Designing an antibody Fv against Trypanosoma brucei ribosomal protein eS12

The site on small ribosomal subunit protein eS12 from Trypanosoma brucei brucei posed a mixed chemical problem. A C-terminal helix and neighboring loops presented hydrophobic side chains among acids, amides and exposed backbone, so a binder had to cover nonpolar surface while satisfying the polar groups around it. All structures and binding outcomes here were computed, not measured.

Target sequence: AEETSLVADKVPEPAVIDAVADAMPDSLEDALRIVLMKARETNGLICGLSEVTRALDRRTAHLCVLADDCEDEEYKKLVTALAKQNNIDLVSMDEREKLAQWAGLTRMAADGSVRKTLKCSCLAVRDFGERTKALDYLLSQLQ

Starting Fv: VH: QVQLQESGPGLVKPSETLSLTCTVSGFSTSDYAVHWVRQAPGKGLEWLGVIIIGGYTYYNTPFTSRLTISVDTSKNQFSLKLSSVTAADTAVYYCARQDRFSLDHWGQGTLVTVSS VL: EIVLTQSPDFQSVTPKEKVTITCRASQSVNNYLHWYQQKPDQSPKLLIKHASTLVSGIPSRFSGSGSGTDFTLTINSLEAEDAATYYCQQTNTLPFTFGQGTKLEIK

A model of the two together, with the target as the first chain:
């Protein structure tokens, strides 16, 4: 299983987040990126295959994000079915590496370069954190 | 039942402002995005813009200087204003509700003719 | 802006035949592509959402496939009532855009 409990170690600087959050996003991908970064600030992200599945089953998640390039087709079917069964919105995106980066599953080398990006095929959001134009845009797509 | 109904004058003079109202029922204007789409006679669909939850708007590029979309939540109404119209703005205008990535309910449309 | 190009523009089809309509996006729209049917003098009607999800109440002869840039709407056994214009629409990137439409007529 992936080690995802350390997301807080890599929270983006507030100024960068504030600048992005002031604008209405131009795409679903941009909206999702901002929403996930804001949720991370309040420890509202749930990472890990088992943890996401549990959150969907218990209905503690408001949103689930699933990467299309996840190689485990049976897991994708399970997540999709659980989200549908429990009326939790599911958003697809193309690359799990983007999802991992936005969730803060990146380790930095001393020189500032990216040392490691952990695998992350699926995320759940239990707390969106700050309301932004990006969140309103995303909710408008999902409602 | 979800319903949307466009209304407004069918004839508008060139250079004036086209004003339309979309009256909705069966859902709250604060819970769903509504889009405006038009279709010139014999032509395809043209996306004009959207008003999303929170009241924020995005307009298609050719219309950014002329288009205003708004909502009155107390009246369950959306509005469209298109200023400085020309004959090229003659079209059937639709409002449509967004649900889960797509436009699941459309009004019947209202024809607006721009003519002297 | 993302341009959606449908093919063909027009097709005259014999009832019971299989019909395929394509929609190509100028850049990836992932699976945020939707298909609408518009009969003469009517509003568009949603058929397929999210590339391949059939909308409740739509006949099973309609199906959609594809992702990224290449998408297909299929009508497996055309009925007379399917004579209409079909549009694809992307909702991945603002401004949202429609394809130019494909008109189907029954021979």

Numbering runs sequentially along each chain. Binder residues are marked heavy or light, and all others belong to the target. At the outset, the heavy chain gripped the target's end, from Lys133 to Gln143, while the light chain lay mainly against Asp26 and Leu28. Each step mutated the parent sequence, meaning the best design so far, and only improvements were carried forward.

1. Light Thr93Ser was predicted to leave binding on par with the parent sequence. Both side chains only grazed target Asp26 and Ser27, so the lost methyl group probably had little to do.

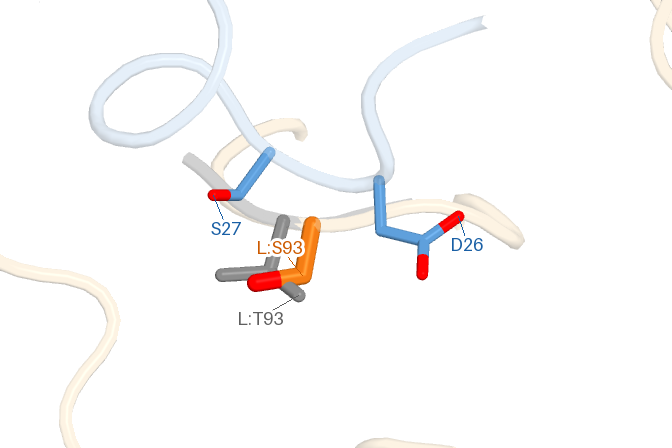
Light Thr93Ser beside target Asp26 and Ser27, with the old side chain gray, the new one orange and target residues blue. These views use one predicted model apiece and draw its polar contacts as dashes; the text follows the consensus of the predictions, so the two can differ.

2. Heavy Ile52Tyr/Phe101Asn was computed to be strongly unfavorable. The isoleucine had packed against target Met24, Asp136, Tyr137 and Ser140, and the phenylalanine against Leu28, Gln141 and Leu142. The mutant could not be placed reliably. Disrupted hydrophobic packing seemed likely, though either mutation could have been responsible.

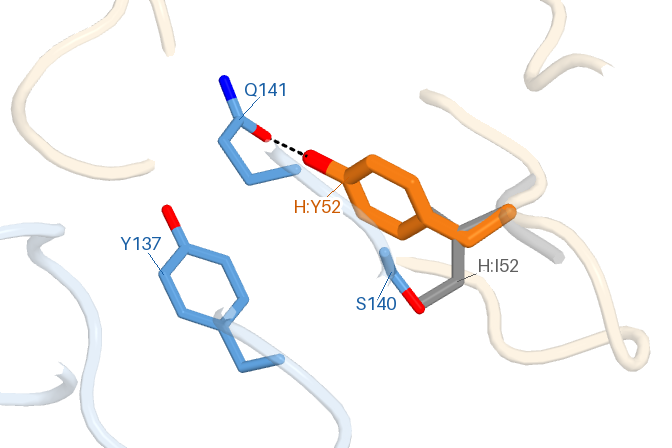
Heavy Ile52Tyr near target Tyr137, Ser140 and Gln141, with the old binder laid onto the new pose.

3. Compared with the parent sequence, heavy Ile52Tyr/Gly54Phe showed a loss of predicted affinity. The phenylalanine took over the isoleucine's patch, while the tyrosine touched target Tyr137 and hydrogen-bonded to Gln141. The light chain gained contacts with Asp94, but heavy Ile53 lost Ser140 and heavy Tyr32 lost Gln143, suggesting that the added bulk had shifted the grip on the helix.

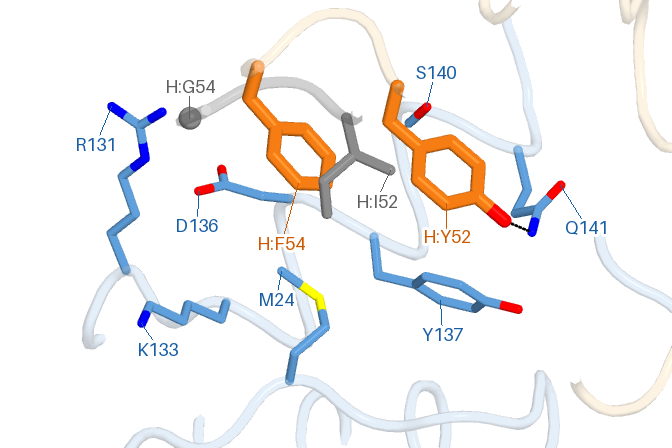
Heavy Ile52Tyr/Gly54Phe among target Met24, Asp136, Tyr137, Ser140 and Gln141.

4. Light Thr91Ser left modelled binding about level with the parent sequence. The threonine had no steady contact, and the serine merely brushed target Gln141. Elsewhere, heavy Tyr58 gained packing on Asp26, and light Asn92 lost its backbone hydrogen bond to Leu28.

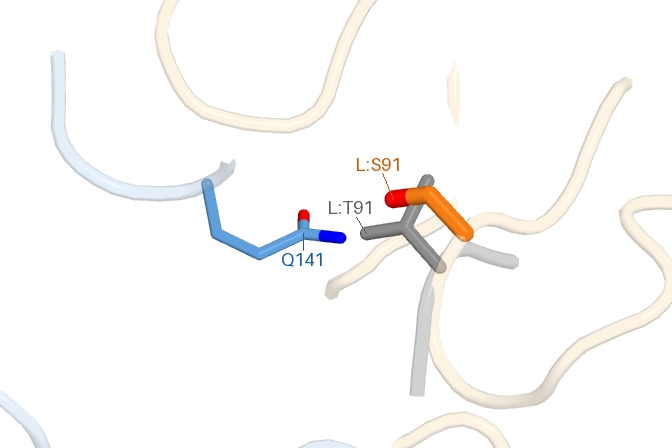
Light Thr91Ser beside target Gln141.

5. Heavy Arg100Leu/light Asn92Leu had essentially no predicted effect. The salt bridge to target Asp89 disappeared, but both positions kept their backbone hydrogen bonds, and the leucines packed against Leu142 and Leu28, respectively. New hydrogen bonds also reached Gln143. Either these gains offset the salt bridge, or it had been worth little.

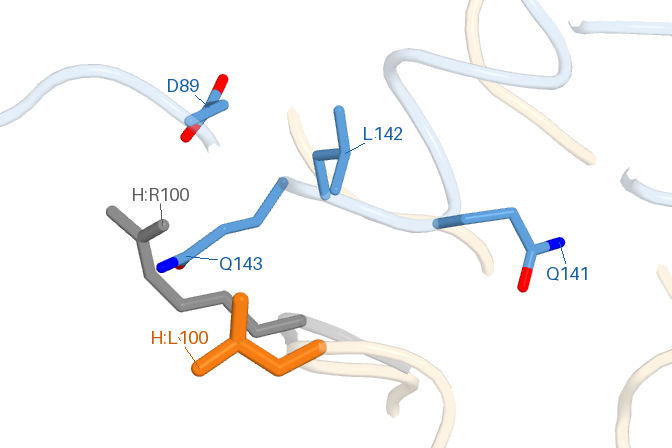
Heavy Arg100Leu with target Asp89, Gln141, Leu142 and Gln143.

6. The binder carrying heavy Ile53Leu/Gln98Asp/Arg100Lys showed a large loss of predicted affinity. The original residues had held the target's last helical turn and Asp89, and no trustworthy pose remained. Burying a carboxylate beside Gln141 might have been costly, but that change was not tested alone.

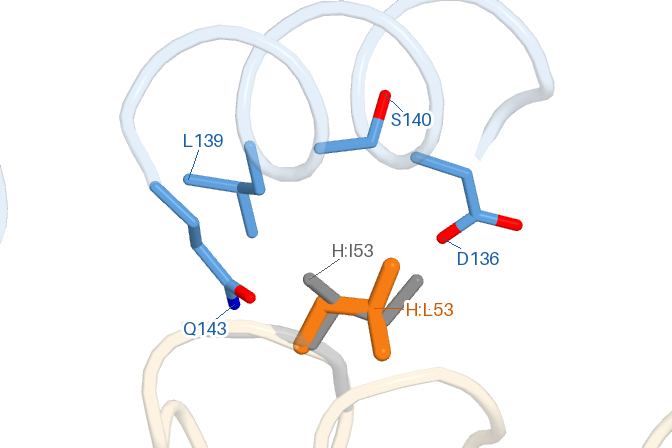
Heavy Ile53Leu near target Leu139, Ser140 and Gln143, with the old binder laid onto the new pose.

7. Heavy Arg100Gly was predicted to make the binder far inferior to the parent sequence. Arginine had paired with target Asp89 and bonded backbone to backbone with Gln141; with glycine, the pose became uncertain. Since leucine had been tolerated in step 5, a loosened CDR-H3 loop was a likelier cause than the missing charge.

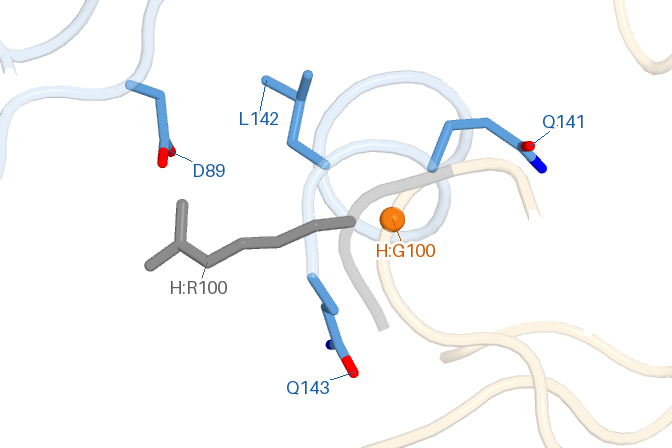
Heavy Arg100Gly with target Asp89 and Gln141 to Gln143.

8. Heavy Gln98Asn was computed to be favorable and entered the parent sequence. Asparagine kept the packing and hydrogen bond to target Gln141 and added a bond to the backbone of Ser140. One methylene shorter, it presumably fitted more comfortably against the helix end.

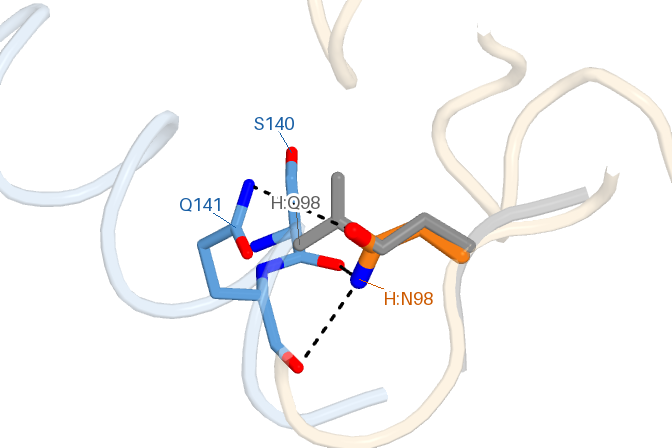
Heavy Gln98Asn beside target Ser140 and Gln141.

9. Against this new parent sequence, light Tyr32Gly showed a steep drop in predicted affinity. The tyrosine had covered target Leu28 and hydrogen-bonded to the backbone of Ser92. Glycine could replace neither ring nor hydroxyl, which may explain why no convincing complex emerged.

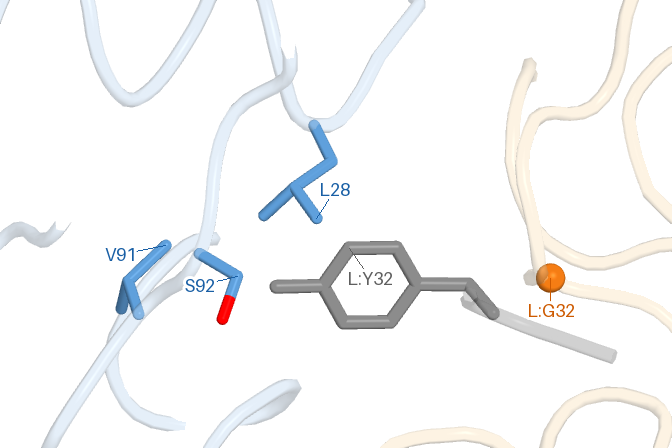
Light Tyr32Gly with target Leu28, Val91 and Ser92.

10. Heavy Ile52Tyr alone made modelled binding far inferior to that of the parent sequence. The packing against target Met24, Asp136, Tyr137 and Ser140 gave way to an unreliable pose. Together with steps 2 and 3, this suggested that a long phenolic side chain fitted poorly where the compact isoleucine had sat.

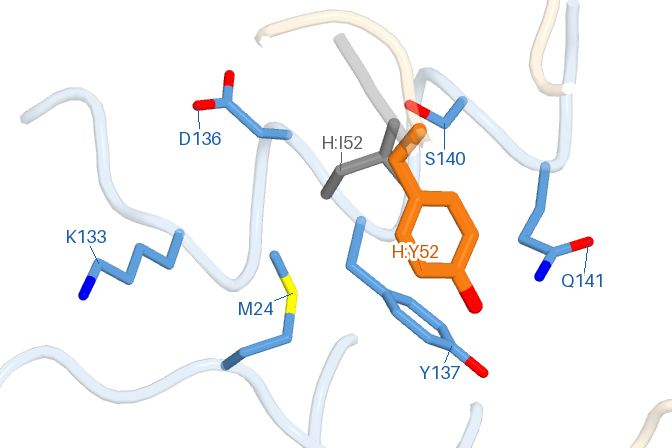
Heavy Ile52Tyr among target Met24, Asp136, Tyr137 and Ser140.

11. Heavy Ala33Leu/Ile53Asp was about neutral in the prediction. Leucine packed against target Ser140 and Gln141, where alanine had hardly reached, and aspartate traded the backbone bond to Ser140 for a hydrogen bond to Gln143. Heavy Ile52 and heavy Asn98 lost contacts while heavy Tyr56 and heavy Tyr58 gained some, apparently an even exchange.

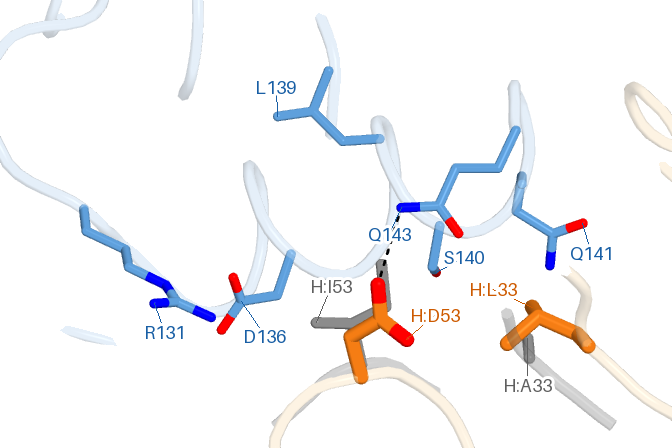
Heavy Ala33Leu/Ile53Asp near target Ser140, Gln141 and Gln143.

12. Heavy Tyr58Ser/Asp99Glu showed a large gain in predicted affinity, and both mutations joined the parent sequence. The contacts did not explain it. Serine only skimmed target Met24, against which tyrosine had packed, and glutamate, like aspartate before it, scarcely reached Gln143. Neither mutation could be credited separately.

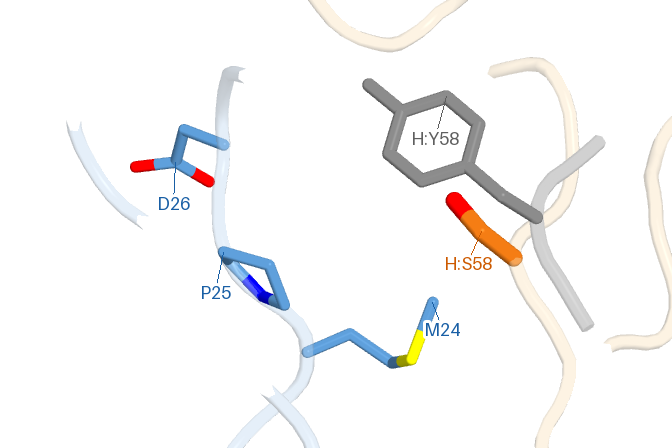
Heavy Tyr58Ser beside target Met24, Pro25 and Asp26.

13. Heavy Ile53Leu/light Thr91Ser/light Thr93Ser was expected to bind on par with the updated parent sequence. Leucine moved some packing from target Asp136 to Leu139 and preserved the backbone bond to Ser140. Both serines stayed peripheral, and added contacts elsewhere brought no evident benefit.

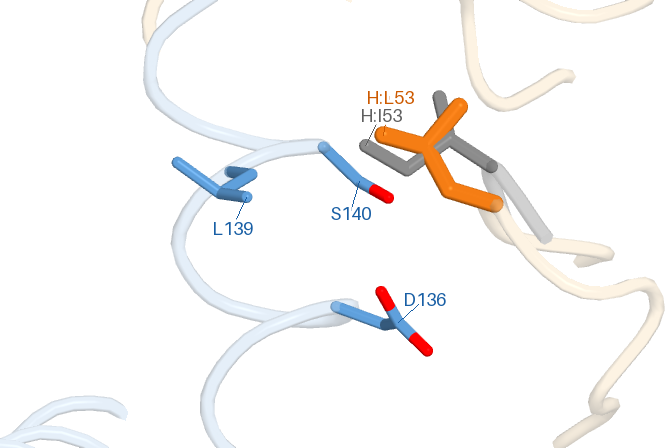
Heavy Ile53Leu with target Asp136, Leu139 and Ser140.

14. Heavy Ile53Leu/light Thr91Ser had no appreciable computed effect. Leucine again reached target Leu139, and serine, like threonine, just brushed Tyr137. This part of the helix seemed to accept either aliphatic isomer.

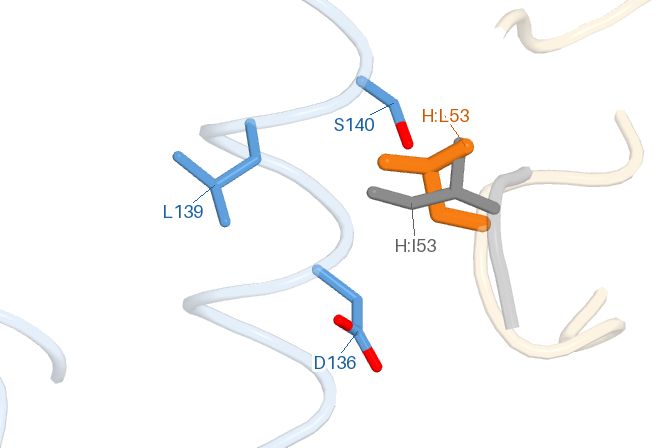
Heavy Ile53Leu beside target Asp136, Leu139 and Ser140.

15. The binder carrying heavy Arg100Lys/light Thr91Ser/light Asn92Ile gained predicted affinity and became the parent sequence. Lysine retained the salt bridge to target Asp89 and the bonds to the terminal backbone, while serine remained marginal. Isoleucine kept the backbone bond to Leu28 and added hydrophobic packing against it. Light Ser28 and light Asn30 also gained hydrogen bonds to Asp94, the latter reaching Asp68 too. The broader light-chain contact plausibly helped, although no single mutation was isolated.

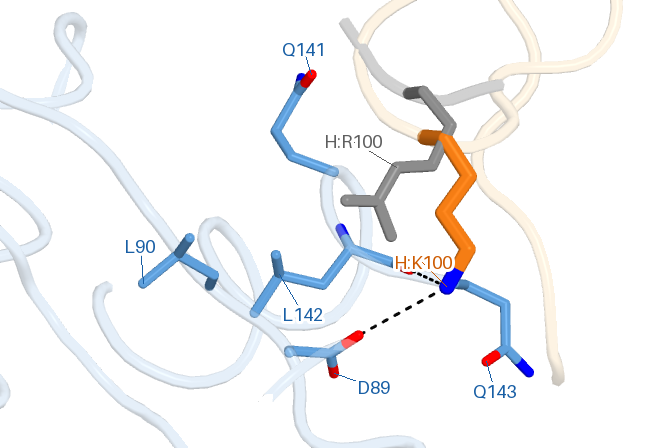
Heavy Arg100Lys with target Asp89 and Gln141 to Gln143.

16. Heavy Asn98Leu/heavy Lys100Asn/light Leu94Lys left predicted binding comparable to the parent sequence. Heavy Leu98 replaced hydrogen bonds with packing on target Ser140 and Gln141, and heavy Asn100 lost the salt bridge but kept its backbone pairing. Light Lys94 formed a salt bridge with Asp26 while giving up Tyr137. Gains and losses may have cancelled.

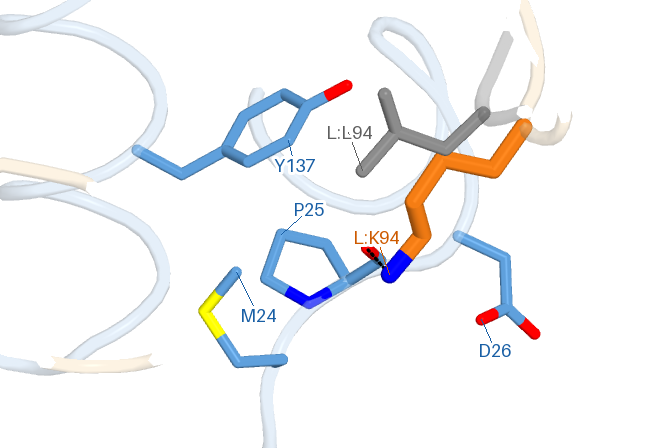
Light Leu94Lys near target Pro25, Asp26 and Tyr137.

17. Heavy Lys100Glu was computed to be roughly neutral. Reversing the charge removed the salt bridge to target Asp89, yet the backbone bonds to Gln141 and Gln143 survived. This argued that the position worked mainly through its main chain.

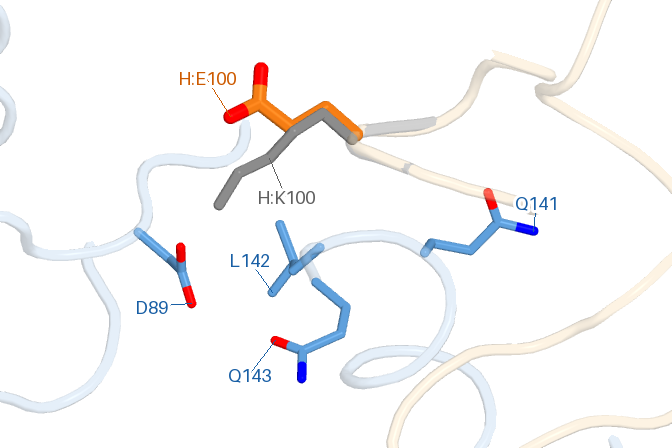
Heavy Lys100Glu with target Asp89 and Gln141 to Gln143.

18. Relative to the parent sequence, heavy Ile53Gly showed little change in predicted affinity. Packing on target Ser140 vanished while the backbone bond to it persisted, so the side chain appeared dispensable. Heavy Asn98 also lost its bond to Ser140, cautioning against crediting that bond alone for step 8.

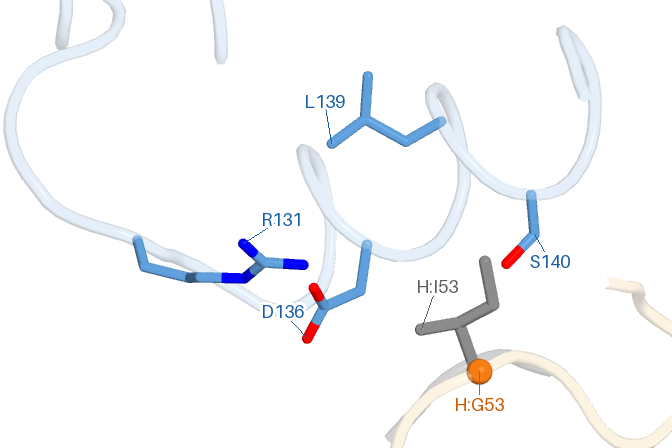
Heavy Ile53Gly beside target Asp136, Leu139 and Ser140.

19. Heavy Ile53Leu/light Asn30Arg was predicted to bind about as well as the parent sequence. Leucine added target Leu139 to its contacts. Arginine exchanged hydrogen bonds to Asp68 and Asp94 for a salt bridge with Asp68 and contacts along Ser92 to Asp94. Meanwhile heavy Lys100 lost its salt bridge, and heavy Asp31 and light Ser28 lost hydrogen bonds, perhaps offsetting the gains.

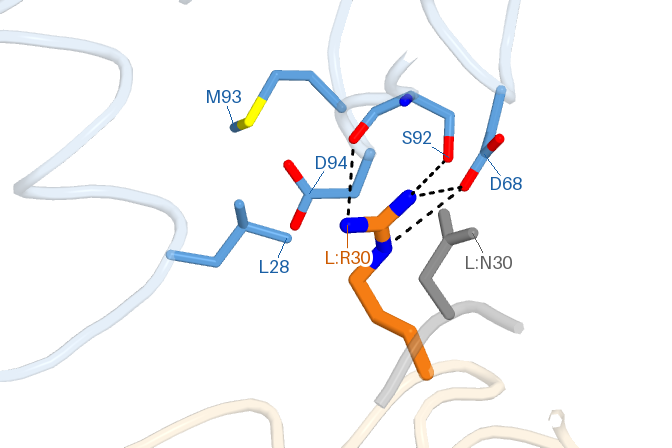
Light Asn30Arg with target Asp68, Ser92, Met93 and Asp94.

The best design came from step 15 and carried heavy Tyr58Ser/Gln98Asn/Asp99Glu/Arg100Lys with light Thr91Ser/Asn92Ile. It was predicted to bind far better than the starting Fv, with a confidently modelled interface.

Final Fv: VH: QVQLQESGPGLVKPSETLSLTCTVSGFSTSDYAVHWVRQAPGKGLEWLGVIIIGGYTSYNTPFTSRLTISVDTSKNQFSLKLSSVTAADTAVYYCARNEKFSLDHWGQGTLVTVSS VL: EIVLTQSPDFQSVTPKEKVTITCRASQSVNNYLHWYQQKPDQSPKLLIKHASTLVSGIPSRFSGSGSGTDFTLTINSLEAEDAATYYCQQSITLPFTFGQGTKLEIK

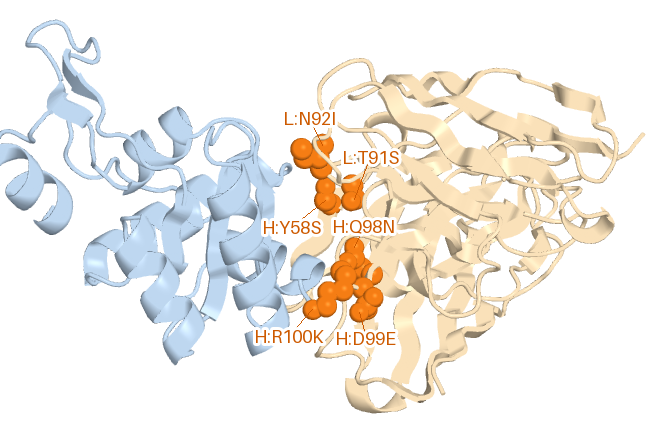
The final complex, with the target pale blue, the binder pale orange and side chains that differ from the start as orange spheres.

The predictions favored a binder that paired with the target's exposed backbone and covered the nonpolar surface beside it. Packing came from a compact aliphatic residue at heavy 52 and from aromatics at heavy 101 and light 32, which flanked target Leu28 along with light Ile92. The main chain of heavy 53, 100 and 101 held the target's end, and that of light 92 and 94 held Leu28 and Asp26.

Asparagine was preferred to glutamine at heavy 98, and serine at heavy 58 with glutamate at heavy 99 was strongly favored as a pair. Heavy 53 tolerated varied side chains, the charge at heavy 100 seemed to matter little, and designs with new salt bridges gained nothing overall. The changes to avoid were tyrosine at heavy 52 and glycine at heavy 100 or light 32. Aspartate at heavy 98 and asparagine at heavy 101 remained suspect, having appeared only in combinations predicted to bind far worse.